User: The target is an XRE family transcriptional regulator from Bacillota. Where does this nanobody sit on it?

Target sequence: MSELLGRRLRALRRLKRLTQHDLASEVGISVSMLSTIERGSKYPRVDLIKKFARVLDVPLEDLFVLPENNVAKHS

Starting nanobody: EVKLVESGGGLVQPGGSLRLSCAASGFTISNYYMGWYRQTPGKQRDLVADILTPWYISYGDSVKGRFTISRDNTKNTVYLQMNSLKPEDTAVYYCAATDLTRSGKDYWGQGTQVTVSS

In silico complex, binder last:
């Protein structure tokens, strides 16, 4: 559940070569809070999610695993 | 034109229930973060609930366990089921849609009044 978002955030953060301290500082939360979110123990509100997307320089949709209703149309 | 229209507000006694609806037009809600917010005079608009998919839902602490957000993509509509209503739930309730772009642009409805009073 919230683990999907947390894993995606961690993957994108590492891809952008940011530490937890870097990302937490940029979005205005503690490192402890970011660690909790990345582990999936807390689901952030959409306002915080928007800050993550902005700092990571990705569209919001890159943070989510969306239903594959149209997989066949993309092949 | 993007448009969100809330309905279902009104006057209700403490302990009662209401179901709010938000009908979207001018876009499909399928890949939008949909949400309900509320505002009382003199305060900032507060998150009540948001939903992207059944896996991505959040609630404000004061409504958790009493309110349920849901969406019906085939009707292009989002709902807020409000149970065990309390006087402090009295507010104007706004529907919002957030696109999944880099900007995360927000679209707002005009609001619907919910009043919980004896």
């Amino acid at each position: 559940m919230s683990e999907l978002l947390g894993r995606r955030l961690r993957a994108l953060r590492r891809l952008k070569r940011l530490t937890q301290h870097d990302l937490a500082s940029e979005v205005g939360i503690s490192v402890s809070m970011l660690s909790t979110i990345e582990r999936g123990s807390k689901y952030p509100r959409v306002d915080l999610i928007k800050k993550f997307a902005r700092v990571l320089d990705v569209p919001l949709e890159d943070l989510f695993v969306l239903p594959e209703n149209n997989v066949a149309k993309h092949s | 034109e993007v448009k969100l229209v809330e309905s279902g507000g009104g006057l209700v006694q403490p302990g009662g229930s209401l179901r709010l609806s938000c009908a979207a037009s001018g876009f499909t809600i399928s890949n939008y973060y949909m949400g309900w917010y509320r505002q009382t005079p003199g305060k900032q608009r507060d998150l009540v609930a948001d939903i992207l998919t059944p896996w991505y839902i959040s609630y404000g602490d004061s409504v958790k366990g009493r309110f349920t957000i849901s969406r019906d993509n085939t009707k292009n509509t989002v709902y807020l089921q409000m149970n065990s209503l309390k006087p402090e739930d009295t507010a104007v309730y706004y529907c919002a849609a957030t696109d999944l772009t880099r900007s995360g642009k927000d679209y707002w409805g005009q609001g619907t009044q919910v009043t919980v009073s004896s």

Model: The site spans helices and loops, with nonpolar target residues such as Val46, Leu60 and Phe64 alongside charged Arg45, Lys50 and Asp57. All structures and outcomes here are computed predictions, not measurements. Numbering runs sequentially along each chain, without an antibody scheme.

User: What does p.Asp106Glu in the binder's CDR3 do?

Model: Predicted binding is about the same. Both aspartate and the longer glutamate form a salt bridge with target Lys50, suggesting some tolerance in reach. The starting design remains the current lead.

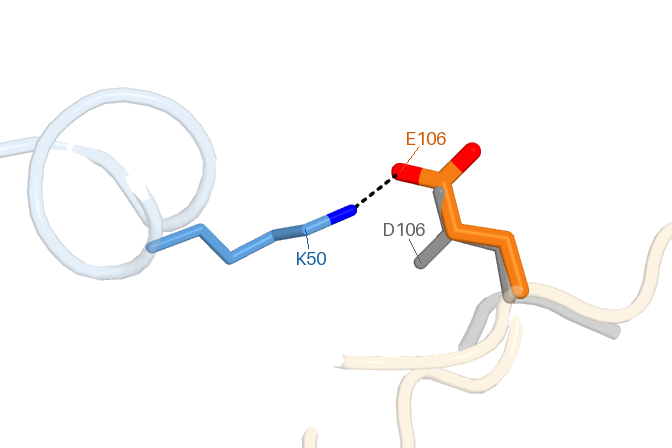
The p.Asp106Glu swap beside target Lys50, with the old side chain gray, the new one orange and the target blue. In every panel, a dashed line is a polar contact in that particular model; the description keeps to bonds found in a majority of the models.

User: What about p.Tyr33Leu in CDR1 with p.Trp55Val in CDR2?

Model: The pair weakens predicted binding. Binder Tyr33 hydrogen-bonds to target Tyr43 and rests against Val46, Ile49 and Phe64, while binder Trp55 only grazes target Met1 and Pro67. The variant cannot be placed reliably, and this trial does not separate the loss of one ring from the other.

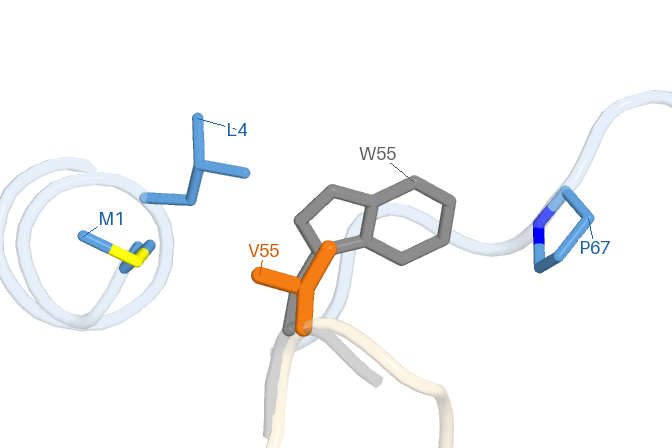
The p.Trp55Val swap, overlaid on the earlier pose, with target Met1, Leu4 and Pro67.

User: And p.Tyr33Leu alone?

Model: Predicted binding is weaker with this swap by itself. Leucine's contacts are uncertain, but it lacks both the hydroxyl and the broad ring, which probably suit this mostly nonpolar patch.

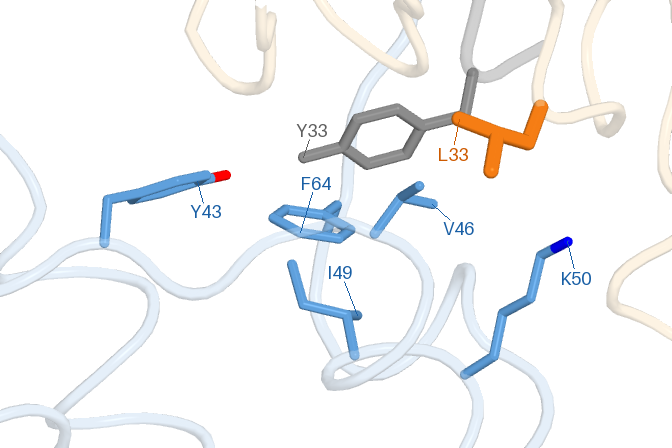
The p.Tyr33Leu swap among target Tyr43, Val46, Ile49, Lys50 and Phe64.

User: How does p.Tyr33Phe with p.Asp106Leu fare?

Model: It gives weaker predicted binding, with no dependable pose. Phenylalanine keeps the ring but has no hydroxyl to offer target Tyr43, and leucine cannot form a salt bridge with target Lys50. Either loss could be responsible.

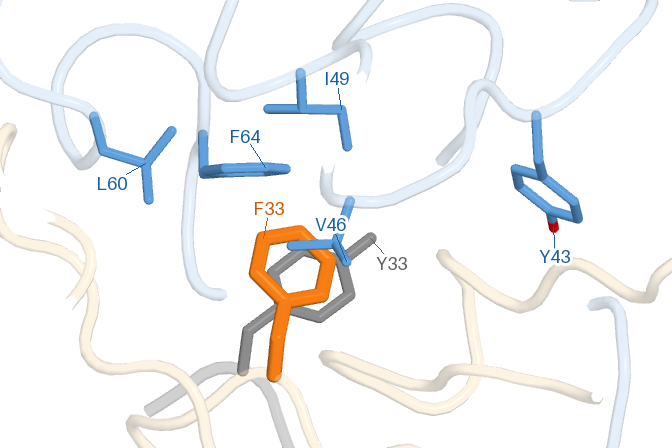
The p.Tyr33Phe swap among target Tyr43, Val46, Ile49, Leu60 and Phe64.

User: What happens with p.Tyr33Trp plus p.Leu52Ala in CDR2?

Model: Binding is predicted to be weaker. In the current lead, binder Leu52 lies against target Phe64 and Leu66. Alanine may leave a gap there, and tryptophan may crowd the tyrosine's place, but the modelled arrangement is too uncertain to tell.

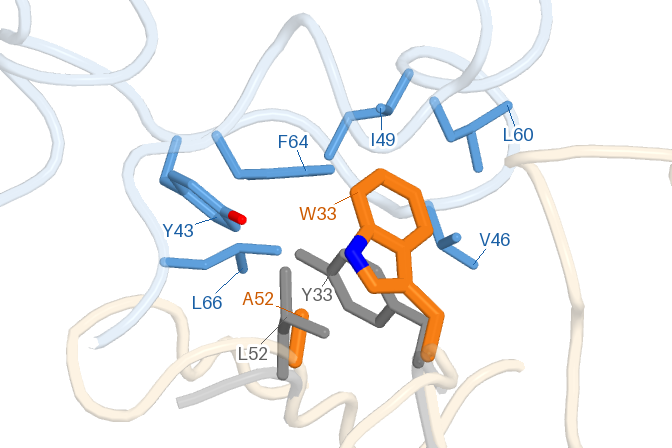
The p.Tyr33Trp and p.Leu52Ala swaps, overlaid on the earlier pose, near target Tyr43, Val46, Phe64 and Leu66.

User: And p.Leu52Phe with p.Arg102Trp in CDR3?

Model: Predicted binding comes out weaker. Binder Arg102 forms a salt bridge with target Asp57, hydrogen-bonds to its backbone and touches Val58 and Pro59. The new contacts are unresolved, though tryptophan gives up the charge and phenylalanine may fit poorly in the leucine's space.

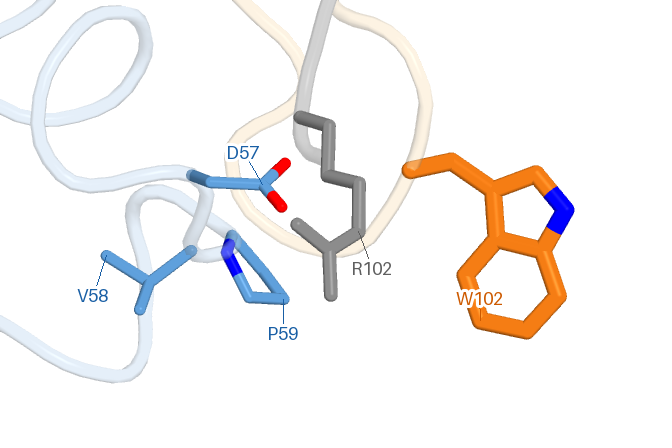
The p.Arg102Trp swap, overlaid on the earlier pose, with target Asp57, Val58 and Pro59.

User: What about p.Leu52Ile with p.Leu100Lys in CDR3?

Model: Together they weaken predicted binding. Binder Leu100 meets target Leu60 and Glu61 through packing and backbone-to-backbone hydrogen bonding. With no reliable placement for the variant, a charge beside target Leu60 and altered branching at binder position 52 are both possible causes.

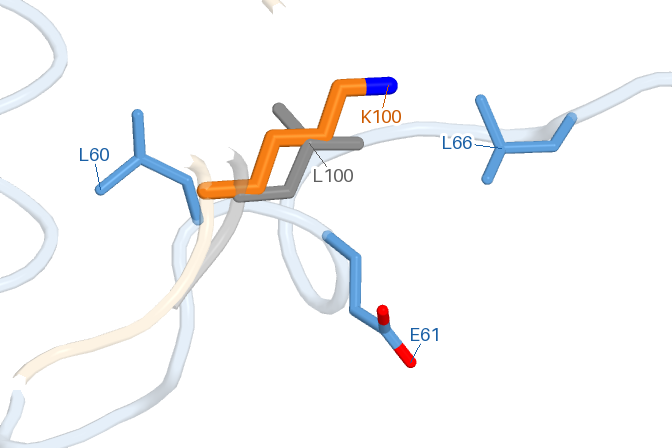
The p.Leu100Lys swap, overlaid on the earlier pose, with target Leu60, Glu61 and Leu66.

User: What does p.Thr53Ser in CDR2 do?

Model: Predicted binding is stronger, and this becomes the current lead. Serine touches target Pro67 as threonine does. Elsewhere, binder Tyr33, Trp55 and Tyr56 gain packing against target Tyr43, Leu4 and Val65, respectively, while binder Asp50 loses its hydrogen bond to the backbone of target Val46. Removing a methyl group may let the aromatic residues settle closer.

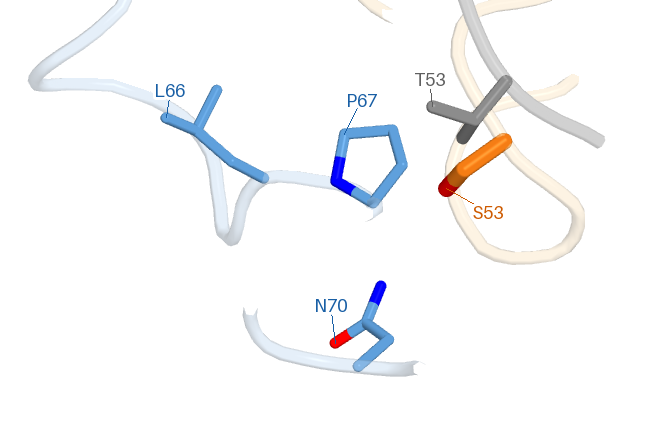
The p.Thr53Ser swap beside target Leu66, Pro67 and Asn70.

User: How does p.Asn31Val in CDR1 compare with that design?

Model: Its predicted binding is much weaker. Binder Asn31 only brushes target Glu68, and the variant has no trustworthy pose, so the contacts do not explain the drop.

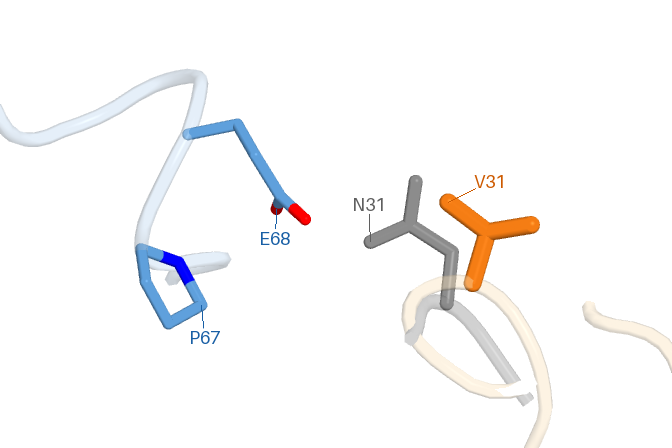
The p.Asn31Val swap near target Pro67 and Glu68.

User: And p.Trp55Glu?

Model: This swap weakens predicted binding sharply. Binder Trp55 now rests on target Leu4 and Val65. Where glutamate would sit is unclear, but a charged group is probably a poor substitute for a large ring against these nonpolar residues.

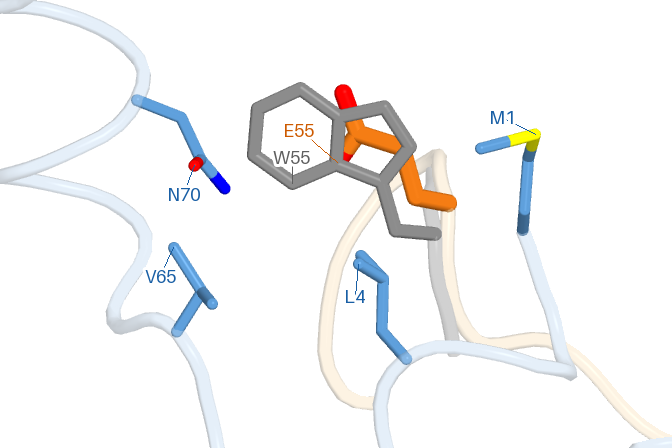
The p.Trp55Glu swap, overlaid on the earlier pose, with target Met1, Leu4, Val65 and Asn70.

User: What about p.Thr101Val in CDR3?

Model: Predicted binding is far weaker. Binder Thr101 makes only glancing contact with target Pro59 and Leu60, and the variant cannot be positioned with confidence. Valine has nearly the same shape, so threonine's hydroxyl may matter, perhaps by supporting the loop.

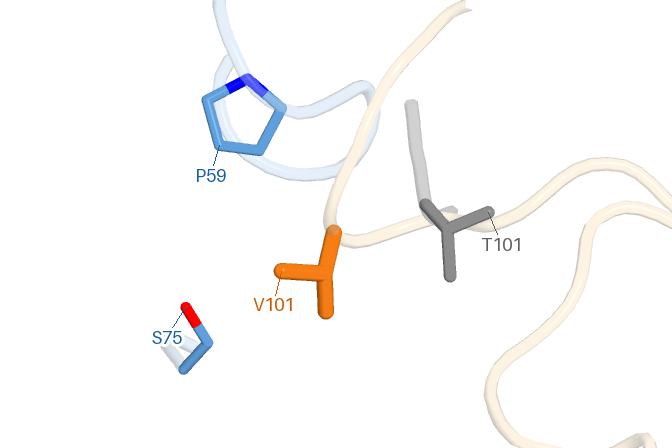
The p.Thr101Val swap with target Pro59 and Ser75.

User: What comes of p.Ser58Asn in CDR2 with p.Gly104Gln in CDR3?

Model: The pair strengthens predicted binding, and both swaps join the current lead. Binder Asn58 keeps serine's packing against target Tyr43. Binder Gln104 retains glycine's backbone hydrogen bond to target Lys50, adds hydrogen bonds to the Lys50 backbone and to target Arg54, and lies against both residues.

Binder framework Asp46 also gains a salt bridge with target Arg45, while binder Tyr33 loses packing against target Tyr43 and Ile49. Glutamine's reach and amide plausibly suit this helix, but the trial isolates neither swap.

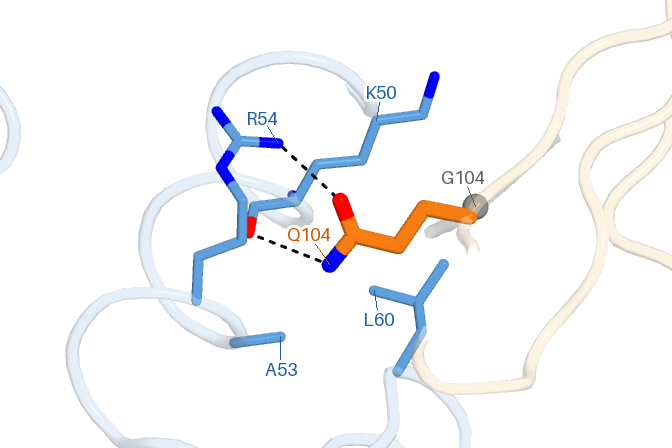
The p.Gly104Gln swap beside target Lys50, Ala53, Arg54 and Leu60.

User: And p.Thr98Ser in CDR3?

Model: Binding is predicted to be much weaker. Binder Thr98 lightly touches target Val46, Lys50 and Leu60. Serine gains a hydrogen bond to Lys50, but the bridge from binder Asp46 to target Arg45 disappears. Threonine's methyl may help position the loop, and a new hydrogen bond need not improve the whole interface.

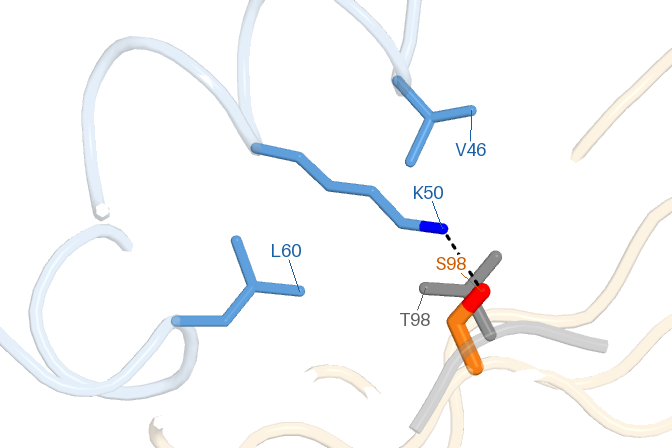
The p.Thr98Ser swap near target Val46, Lys50 and Leu60.

User: How about p.Tyr56Asn in CDR2 with p.Leu100Ile?

Model: Predicted binding becomes far weaker, and the pose is uncertain. Binder Tyr56 nestles against target Leu4, Leu5, Tyr43 and Phe64 and hydrogen-bonds to the Val65 backbone. Asparagine is probably too small to cover that patch, while isoleucine could disturb the backbone pairing with target Leu60 and Glu61. Their separate effects are unknown.

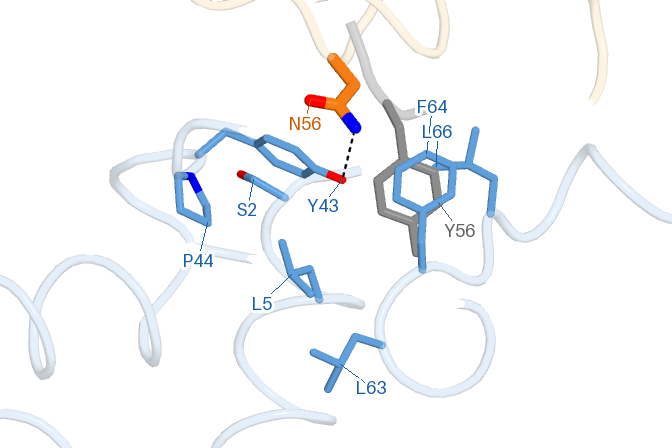
The p.Tyr56Asn swap with nearby target residues including Leu5, Tyr43 and Phe64.

User: What does p.Thr101Phe do?

Model: It makes predicted binding much weaker. No reliable pose emerges, and threonine's faint contacts with target Pro59 and Leu60 explain little. Like valine, phenylalanine lacks the hydroxyl, and it also adds bulk.

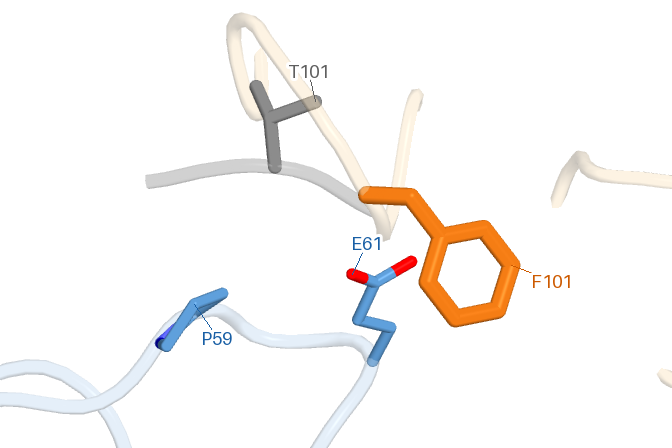
The p.Thr101Phe swap, overlaid on the earlier pose, with target Pro59 and Glu61.

User: And p.Asp99Glu in CDR3?

Model: Predicted binding is stronger, so the swap is carried into the current lead. Both aspartate and glutamate barely reach target Leu60, leaving the gain unexplained by contacts.

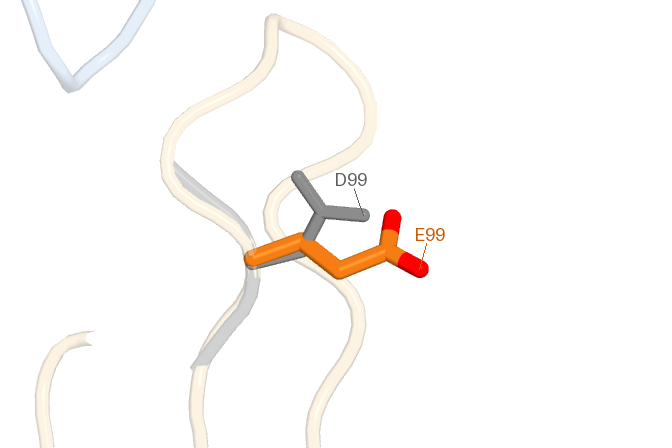
The p.Asp99Glu swap, with no target residue close enough to draw.

User: What happens with p.Trp55Pro?

Model: Much weaker binding is predicted. In the current lead, binder Trp55 covers target Leu4, Leu66 and Pro67, whereas proline meets only Met1. Binder Tyr56 also loses its packing against target Leu4 and Leu5, and binder Asp46 loses its salt bridge.

Binder Tyr33 regains target Ile49, and binder Asp50 gains packing and a backbone-directed hydrogen bond with target Val46, but these apparently do not compensate. As with glutamate, losing the large ring is a likely cause, and proline may also reshape CDR2.

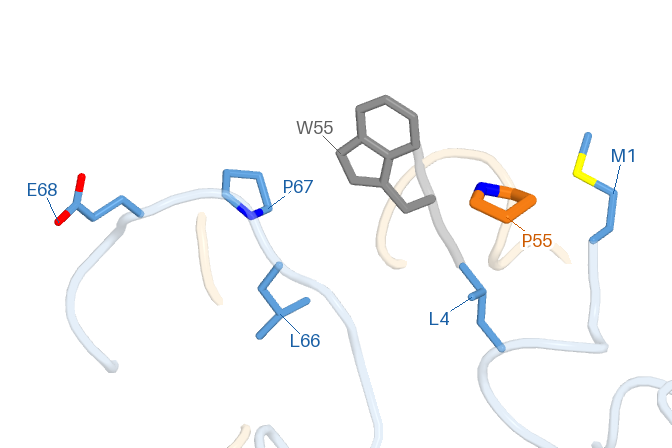
The p.Trp55Pro swap among target Met1, Leu4, Leu66, Pro67 and Glu68.

User: How does p.Thr101Met fare?

Model: Predicted binding is far weaker. Threonine hardly touches the target, and methionine's contacts cannot be assigned. Branched, aromatic and flexible nonpolar replacements all fare badly, which suggests the loop needs a small polar residue here.

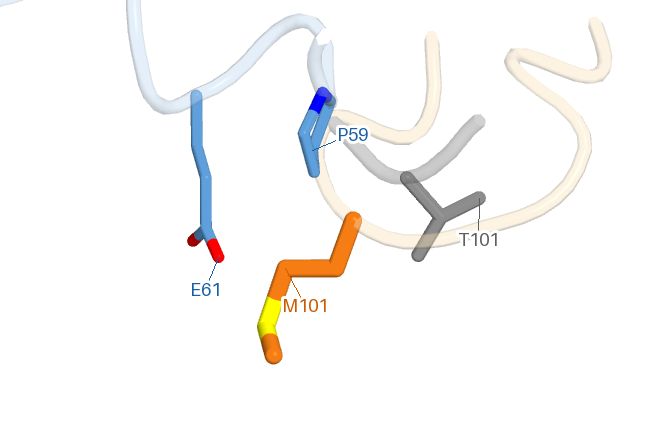
The p.Thr101Met swap near target Pro59 and Glu61.

User: And p.Asn58Gly?

Model: This weakens predicted binding, so the current lead stands. Binder Asn58 leans on target Tyr43, which glycine scarcely reaches. Binder Asp46 loses its bridge to target Arg45, and the backbone of binder Gln104 loses its bond to target Lys50, although binder Thr98 and Gln104 gain packing against target Lys50 and Leu60, respectively. A side chain here may help hold the binder's orientation.

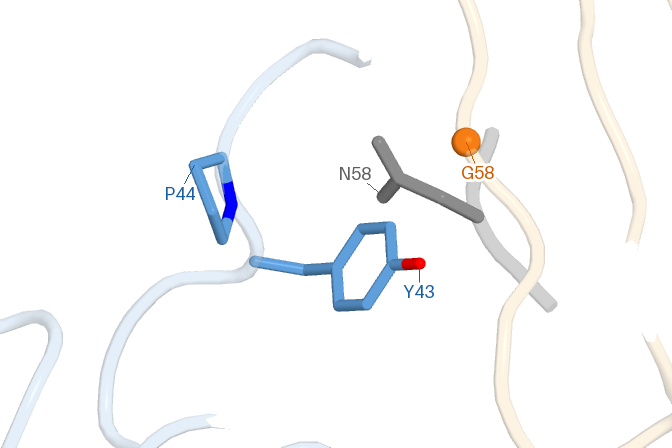
The p.Asn58Gly swap beside target Tyr43 and Pro44.

User: Which design ranks highest overall?

Model: The one carrying p.Thr53Ser, p.Ser58Asn, p.Asp99Glu and p.Gly104Gln. Its predicted binding is much stronger than the starting design's, and its interface is modelled with confidence.

Its sequence: EVKLVESGGGLVQPGGSLRLSCAASGFTISNYYMGWYRQTPGKQRDLVADILSPWYINYGDSVKGRFTISRDNTKNTVYLQMNSLKPEDTAVYYCAATELTRSQKDYWGQGTQVTVSS

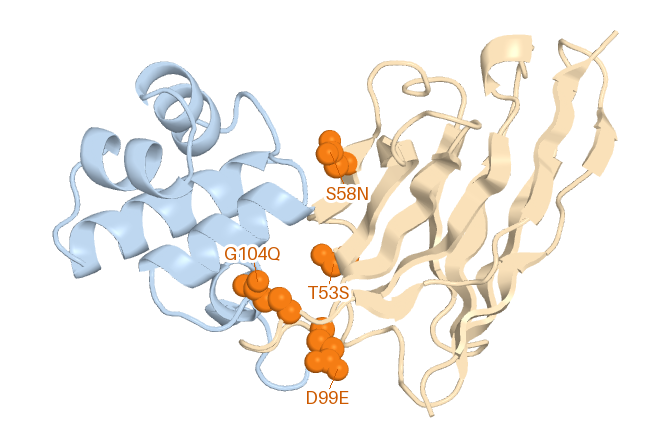
The whole final complex, with the target pale blue, the binder pale orange and side chains that differ from the start as orange spheres.

User: What does this target want from a binder?

Model: The predictions favor an aromatic and nonpolar core. Binder Tyr33 packs against target Val46 and Phe64 and hydrogen-bonds to Tyr43. Binder Trp55 covers target Leu4, Leu66 and Pro67, binder Tyr56 spans target Leu4, Leu5, Tyr43 and Phe64, and binder Leu52 also meets Phe64. In CDR3, Leu100 supplies packing and backbone pairing with target Leu60 and Glu61.

Around that core, they favor complementary charges: binder Asp46 with target Arg45, binder Arg102 with target Asp57, and either acidic residue at binder position 106 with target Lys50. Binder Asn58 and Gln104, favored as a pair, place amide side chains by target Tyr43 and by target Lys50 and Arg54. Support for binder Leu52, Tyr56, Leu100 and Arg102 comes only from contacts and combined swaps, and for Asp46 from contacts alone.

The predictions argue against leucine at binder position 33, glutamate or proline at 55, and glycine at 58. Positions with little contact matter too: they favor binder Ser53 and Glu99, keeping Asn31 and Thr98, and avoiding nonpolar replacements for Thr101.